# Nanobody design against the DUF1292 domain-containing protein of Metamycoplasma hyosynoviae

Target sequence: MEEQEKINIYTEDRKIIIGNNEHKAEFYVMFSIIEANVEYLTVTNGKNLFLVLKDDEKASEYVVVENEDENLVFEDLITEFLENNDVKVIDDPNTQLLTIFKSQQVEE

Starting nanobody, numbered sequentially along the chain: QVQLVESGGGLVQTGDSLRLSCAASGRTSELAAMGWFRQAPGKERELVAAIILSLGLTYYADFAKGRFTISRDNAKNMLYLRMSSLKPEDTAVYYCAASVFGFNIGRAGQYDYWGQGTQVTVSS

The predicted pose of the binder on its target:
């Protein structure tokens, strides 16, 4: 398995636009993986929105992963990525994005 | 910092439609996601539908697909759930929820703000 851990998510070549004609937002790819021939992309707006995108085989488009258990697995993977890379909150170089991501993790 | 108040619940018959409303107030500009959850007696709270506010991207539980529609009026800070083709198994307390974070928004634990709930009862 090739790792994508060292991809700098703030480069121009990793920026994508998600949305439609009425709602659009810029996202940065943190990493991608292939599992059982399905490509997953993890993306963030660099602030408070994190999405896992799954290649939609029939539509040739990505869909957002909605399954809670799947997203819990990706929570661990995103945490590891942010721990291993010095990623800052966009427009706030004094705050690590990991700090934001961990603050939203559920603790019961 | 965010207060949510649901309305629109009630007693209806199988096959009826009903629209739930949720009025949001306070520091609503920082919200990333909102959703509707429901809880029947003796059961755990479960997702009905959720929306990522900045993208208008909607999520639905399997039982809601094709019957329920979530929508938002940003100007009025209102969240709606239009329910159609109601069945007795839809009987539950319905809760409005909101989060400042947009990740895994089908999971109830991701939501920090909750309304008091509104009862929907569907008779056969």
């Amino acid at each position: 398995m090739e790792e994508q851990e060292k991809i700098n998510i703030y480069t121009e070549d990793r920026k994508i636009i998600i949305g439609n004609n009425e709602h659009k937002a810029e996202f940065y790819v943190m990493f991608s993986i292939i599992e059982a021939n399905v490509e997953y992309l993890t993306v963030t707006n660099g602030k408070n929105l994190f999405l896992v995108l799954k290649d939609d085989e029939k539509a040739s488009e990505y869909v957002v992963v909605e399954n809670e258990d799947e997203n819990l697995v990706f929570e661990d993977l995103i945490t590891e990525f942010l721990e291993n890379n010095d990623v800052k909150v966009i427009d706030d170089p004094n705050t690590q994005l990991l700090t934001i991501f961990k603050s939203q993790q559920v603790e019961e | 910092q965010v207060q949510l108040v649901e309305s629109g619940g009630g007693l209806v018959q199988t096959g009826d439609s009903l629209r739930l409303s949720c009025a949001a107030s306070g520091r609503t500009s920082e919200l990333a996601a909102m959703g509707w959850f429901r809880q029947a007696p003796g059961k755990e709270r479960e997702l009905v539908a959720a929306i990522i506010l900045s993208l208008g991207l909607t999520y639905y539980a399997d039982f809601a697909k094709g019957r329920f529609t979530i929508s938002r009026d940003n100007a009025k800070n209102m969240l709606y759930l239009r329910m159609s083709s109601l069945k007795p198994e839809d009987t539950a307390v319905y809760y409005c929820a909101a989060s400042v974070f947009g990740f895994n928004i089908g999971r109830a634990g991701q939501y920090d703000y909750w309304g008091q709930g509104t009862q929907v009862t569907v008779s056969s």

All structures and binding changes here are computational predictions, not experimental observations.

## CDR3 and CDR2 at the target surface

The first mutant changes the binder by F103R, replacing a CDR3 ring that lies against target F50, N71, E75, I78 and F101. What follows for predicted binding is severe impairment. The model finds no reliable placement, probably because this largely hydrophobic site suits a charged side chain poorly.

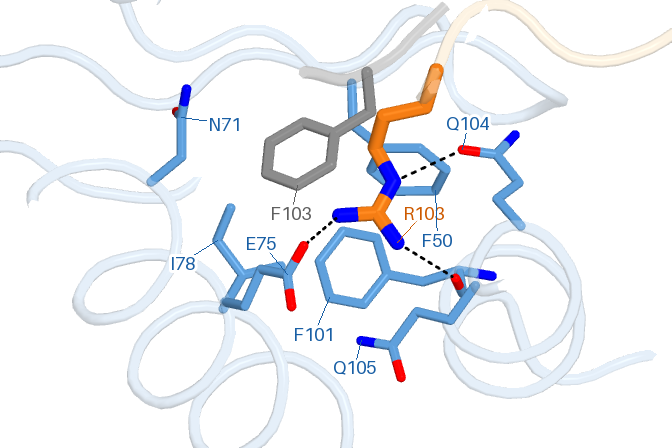
F103R near target F50, E75, I78 and F101, with the old side chain gray, the new one orange and target residues blue. Throughout, dashed lines are the polar contacts of just the one model drawn; some don't hold up in repeat predictions, and the text doesn't count them.

L55A shortens a CDR2 leucine that touches target I18 and F27. It renders the binder more potent in the prediction and joins the parent sequence. A55 keeps only I18, but binder A32, I52 and L57 gain contacts with target L49, L51 and I18, respectively. Less bulk may let the neighboring residues settle closer, although binder F103 loses target N71 and I78.

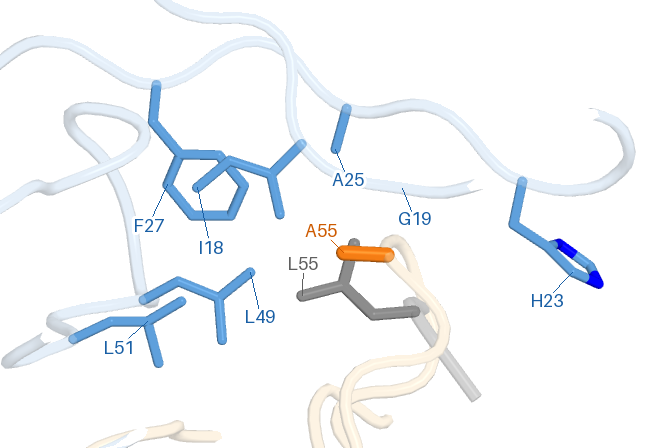
L55A near target I18, F27, L49 and L51.

N104L replaces a CDR3 asparagine that hydrogen-bonds to target N71. With the parent sequence as the baseline, predicted affinity stays about level, and the mutation is not kept. Leucine still touches N71, so the hydrogen bond appears dispensable.

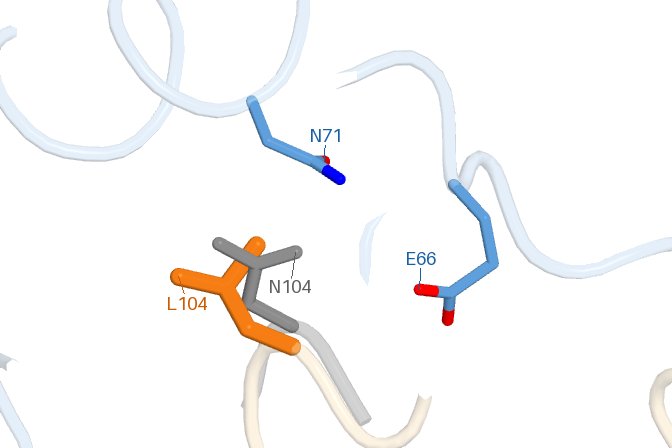
N104L beside target E66 and N71.

L53R and N104S together replace a CDR2 leucine that grazes target H23 and the asparagine bonded to target N71. In predicted binding, the advantage goes to the parent sequence. S104 preserves the hydrogen bond, while R53 finds no stable partner and binder N74 loses its bond to H23. The loss may arise around position 53, but neither mutation is tested alone.

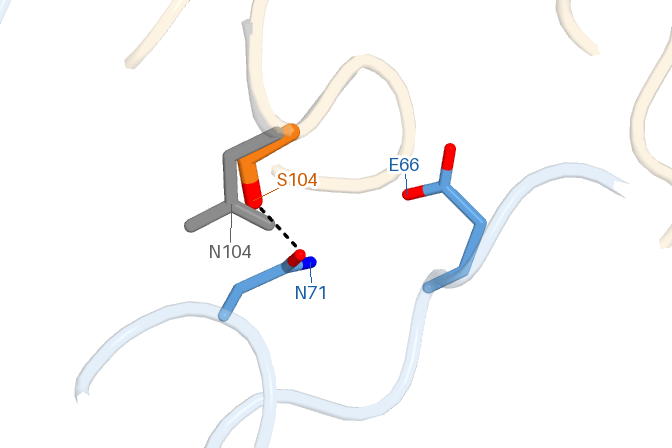
N104S beside target E66 and N71.

## The CDR3 backbone and its neighbors

G102Y adds a ring to a glycine whose backbone hydrogen-bonds to the backbones of target N48 and F50. Against the parent sequence, its predicted binding is judged equivalent, and G102 stays. Tyrosine retains the pairing and reaches target L49 and L51, while binder A32 loses L49. There seems to be room for a side chain, with gains and losses cancelling.

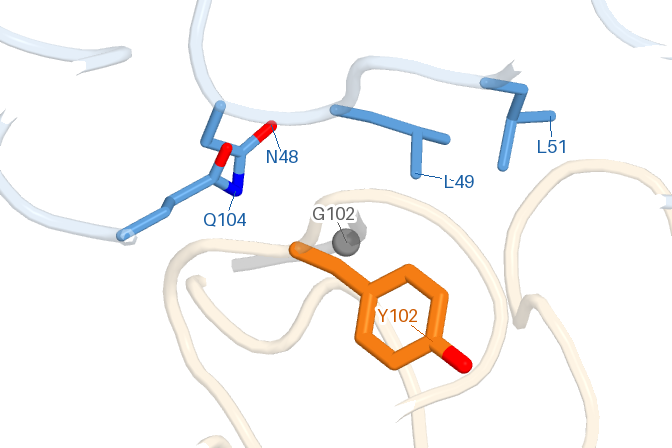
G102Y near target N48, L49 and L51.

S54F and F103L alter a CDR2 serine that skims target H23, K24, A25 and L49, and the ring now contacting target F50, E75, F101 and Q104. Compared with the parent sequence, modelled binding is far weaker. No dependable pose emerges. Crowding at 54 or a poorer fit at 103 could each contribute.

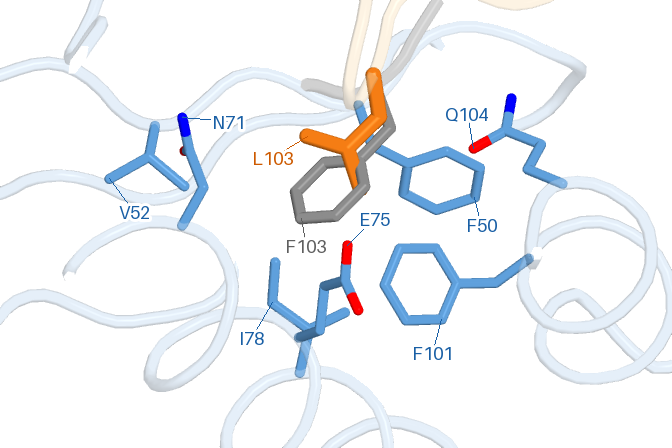
F103L among target F50, V52, E75, I78 and F101.

## CDR2 and the target strands

The binder is next changed by L57R, at a leucine resting against target I18 and V64. The predicted result is a large impairment, and the complex cannot be modelled with confidence. A long, charged side chain is probably a poor match for these two aliphatic partners.

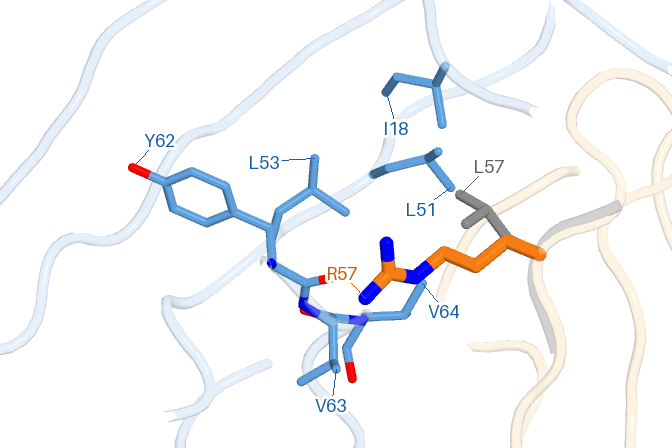
L57R laid onto the parent sequence's pose, near target I18, L51, L53 and V64.

S54D and G102L change the serine near target H23 to A25 and the glycine paired with target N48 and F50. They render the binder less potent in the model. L102 keeps the pairing and touches target L49, D54 makes only glancing contacts, and binder K65 loses its salt bridge to target E66. Since position 102 accepts tyrosine, the aspartate is a plausible but unproven cause.

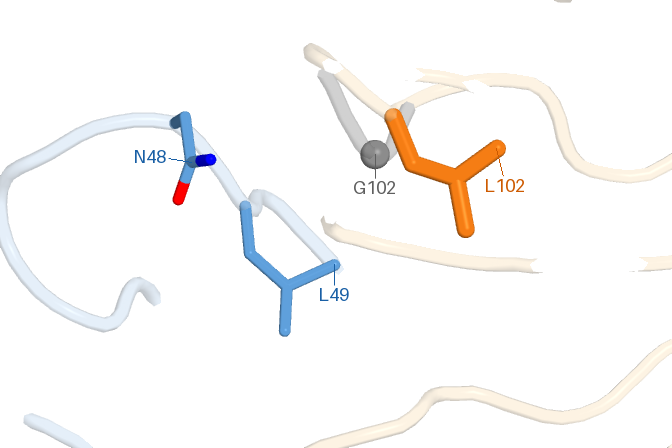
G102L beside target N48 and L49.

Y59W enlarges a CDR2 ring that leans on target E66. Predicted affinity remains near the parent sequence's baseline, so Y59 is retained. Tryptophan reaches target V64 as well as E66, but the extra surface apparently earns little.

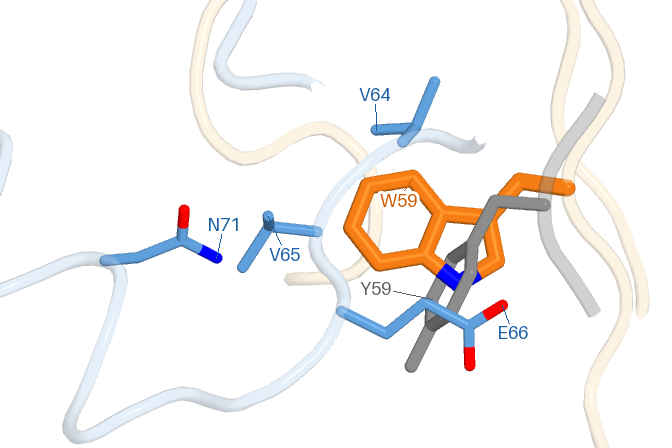
Y59W near target V64, V65 and E66.

## Around target N48 and L49

S54R and V100I change the serine that brushes target A25 and L49, and a CDR3 valine whose backbone hydrogen-bonds to target N48. Predicted binding strongly favors the parent sequence, and the mutant has no credible pose. Arginine may be too large for position 54, though this pair alone cannot establish that.

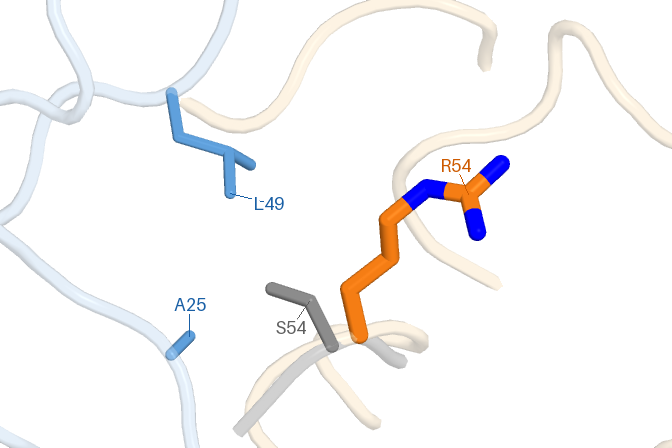
S54R beside target A25 and L49.

L53G and G102S remove the side chain grazing target H23 and add a small one at the pairing with target N48 and F50. This mutant's computed binding is judged far worse than that of the parent sequence. With no reliable placement, contacts offer no explanation. Glycine might loosen CDR2, but the two effects are not separated.

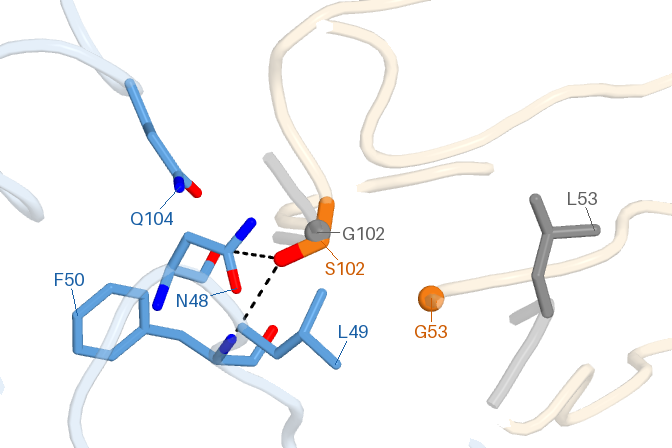
G102S and L53G, shown with target N48, L49, F50 and Q104.

V100I alone lengthens the valine bonded to target N48. Against the parent sequence, predicted binding is equivalent, and the mutation is left out. The hydrogen bond persists, as expected for a backbone contact. This points to S54R as the likely problem in the earlier pair.

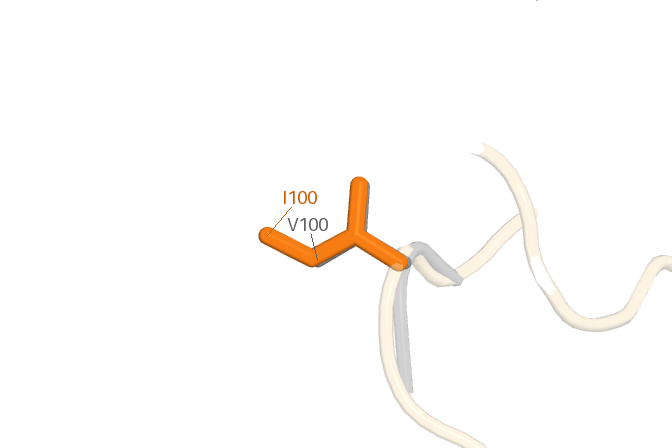
V100I, with no target residue close enough to be drawn.

A32F and G102L enlarge a CDR1 alanine touching target L49 and the glycine paired with target N48 and F50. A steep drop in predicted binding follows, with no trustworthy pose. L102 reaches L49 in the S54D/G102L mutant, so two bulky side chains may be competing for that space. A32F could also be disruptive by itself.

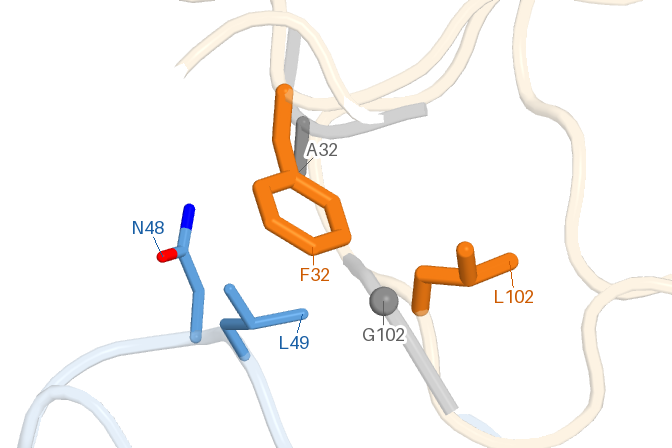
G102L and A32F near target N48 and L49.

## The site around target F50 and F101

F103L alone replaces the ring contacting target F50, E75, F101 and Q104. It renders the binder far less potent in the prediction. Leucine holds on to target F50 and F101 but loses E75 and Q104, and the binder's own F101 loses target N48 and I100. Hydrophobicity alone seems insufficient: the site probably needs the ring's size and flat shape. This mutation could also account for the S54F/F103L result.

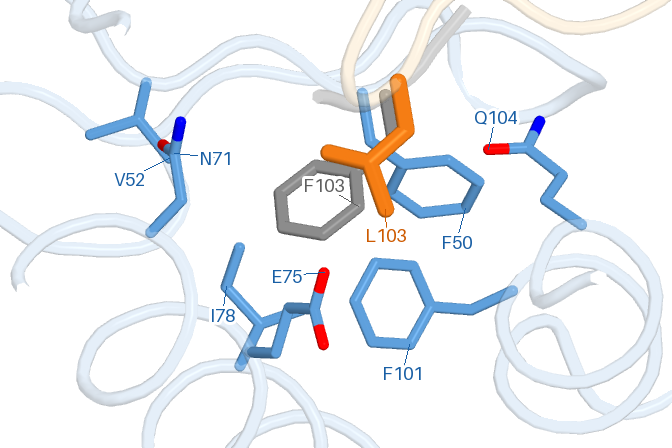
F103L near target F50, E75, I78, F101 and Q104.

V100I and F103E change the valine bonded to target N48 and the same ring. Relative to the parent sequence, predicted affinity falls sharply, and the model cannot settle on a pose. V100I is neutral alone, which implicates the glutamate. It likely brings a negative charge into a hydrophobic site beside target E75.

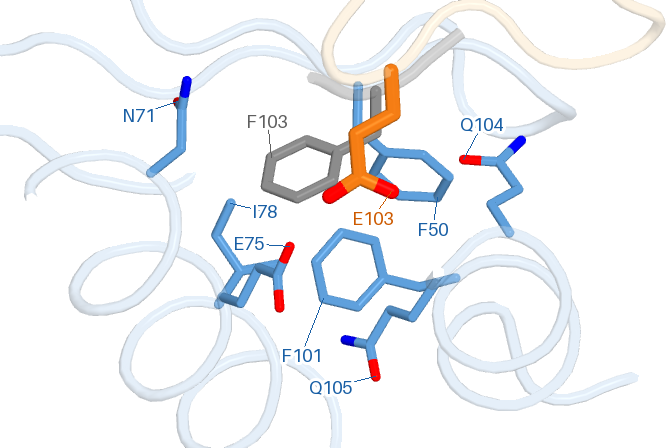
F103E near target F50, E75, I78 and F101.

## The acidic patch at target E66, E68 and E75

Y59N swaps the ring leaning on target E66 for a small amide. In predicted binding, the advantage goes to the mutant, which becomes the parent sequence. N59 still touches E66, and binder Y60 gains a backbone hydrogen bond to it. A compact side chain may allow a closer backbone approach than tyrosine or tryptophan does.

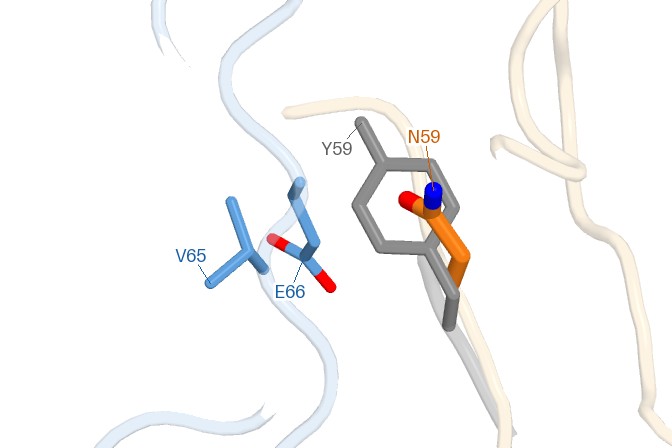
Y59N beside target V65 and E66.

V100H and N104R replace the residues hydrogen-bonded to target N48 and N71, respectively. Predicted binding is judged better than the parent sequence's, and both mutations are carried forward. H100 keeps the backbone bond, while R104 still touches N71 and forms salt bridges with target E68 and E75. Charge pairing is the likely source of the gain, although no mutant separates it from the histidine's effect.

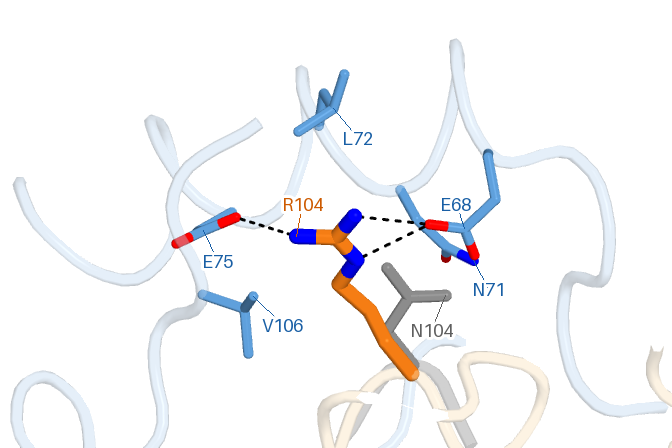
N104R near target E68, N71, L72 and E75.

N59K puts a lysine in place of the asparagine touching target E66. Against the parent sequence, predicted binding is weaker, so N59 stays. Lysine touches E66 and hydrogen-bonds to its backbone, but forms no salt bridge. The contacts do not clearly explain the loss, though a preference for a short side chain would fit.

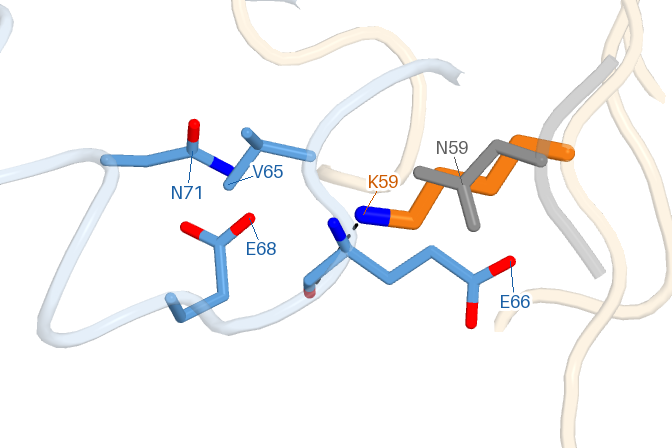
N59K near target V65, E66 and E68.

## The whole interface

The best design carries L55A, Y59N, V100H and N104R. It is predicted to bind far better than the starting nanobody, with a confidently modelled interface.

Final sequence: QVQLVESGGGLVQTGDSLRLSCAASGRTSELAAMGWFRQAPGKERELVAAIILSAGLTNYADFAKGRFTISRDNAKNMLYLRMSSLKPEDTAVYYCAASHFGFRIGRAGQYDYWGQGTQVTVSS

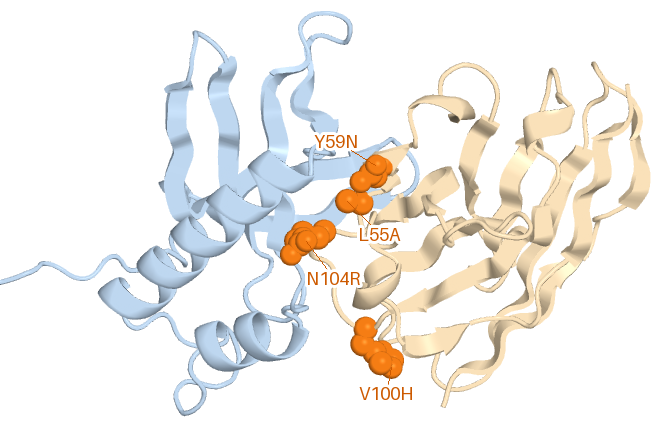
The final complex, with the target pale blue, the binder pale orange and side chains that differ from the start as orange spheres.

The predictions favor a hydrophobic anchor in CDR3: binder F103 against target F50, E75 and F101, with binder F101 alongside on target N48, I100 and Q104. Binder positions 100 and 102 hydrogen-bond through their backbones, 100 to target N48 and 102 to N48 and F50, and both tolerate some change of side chain. Next to the anchor, the best design places arginines at 104 and 107, both pairing with target E68 and R104 also with E75.

In CDR2, the predictions favor aliphatic I52 and L57 against target L49, L51, I18 and V64, a small alanine at 55, and a short polar residue at 59 beside target E66.

They disfavor either charge, or even leucine, at 103, arginine at 57, and lysine in place of N59, so positive charge does not help everywhere on this acidic target. Changing L53, or enlarging or charging A32 or S54, also looks risky, although that evidence comes only from double mutants.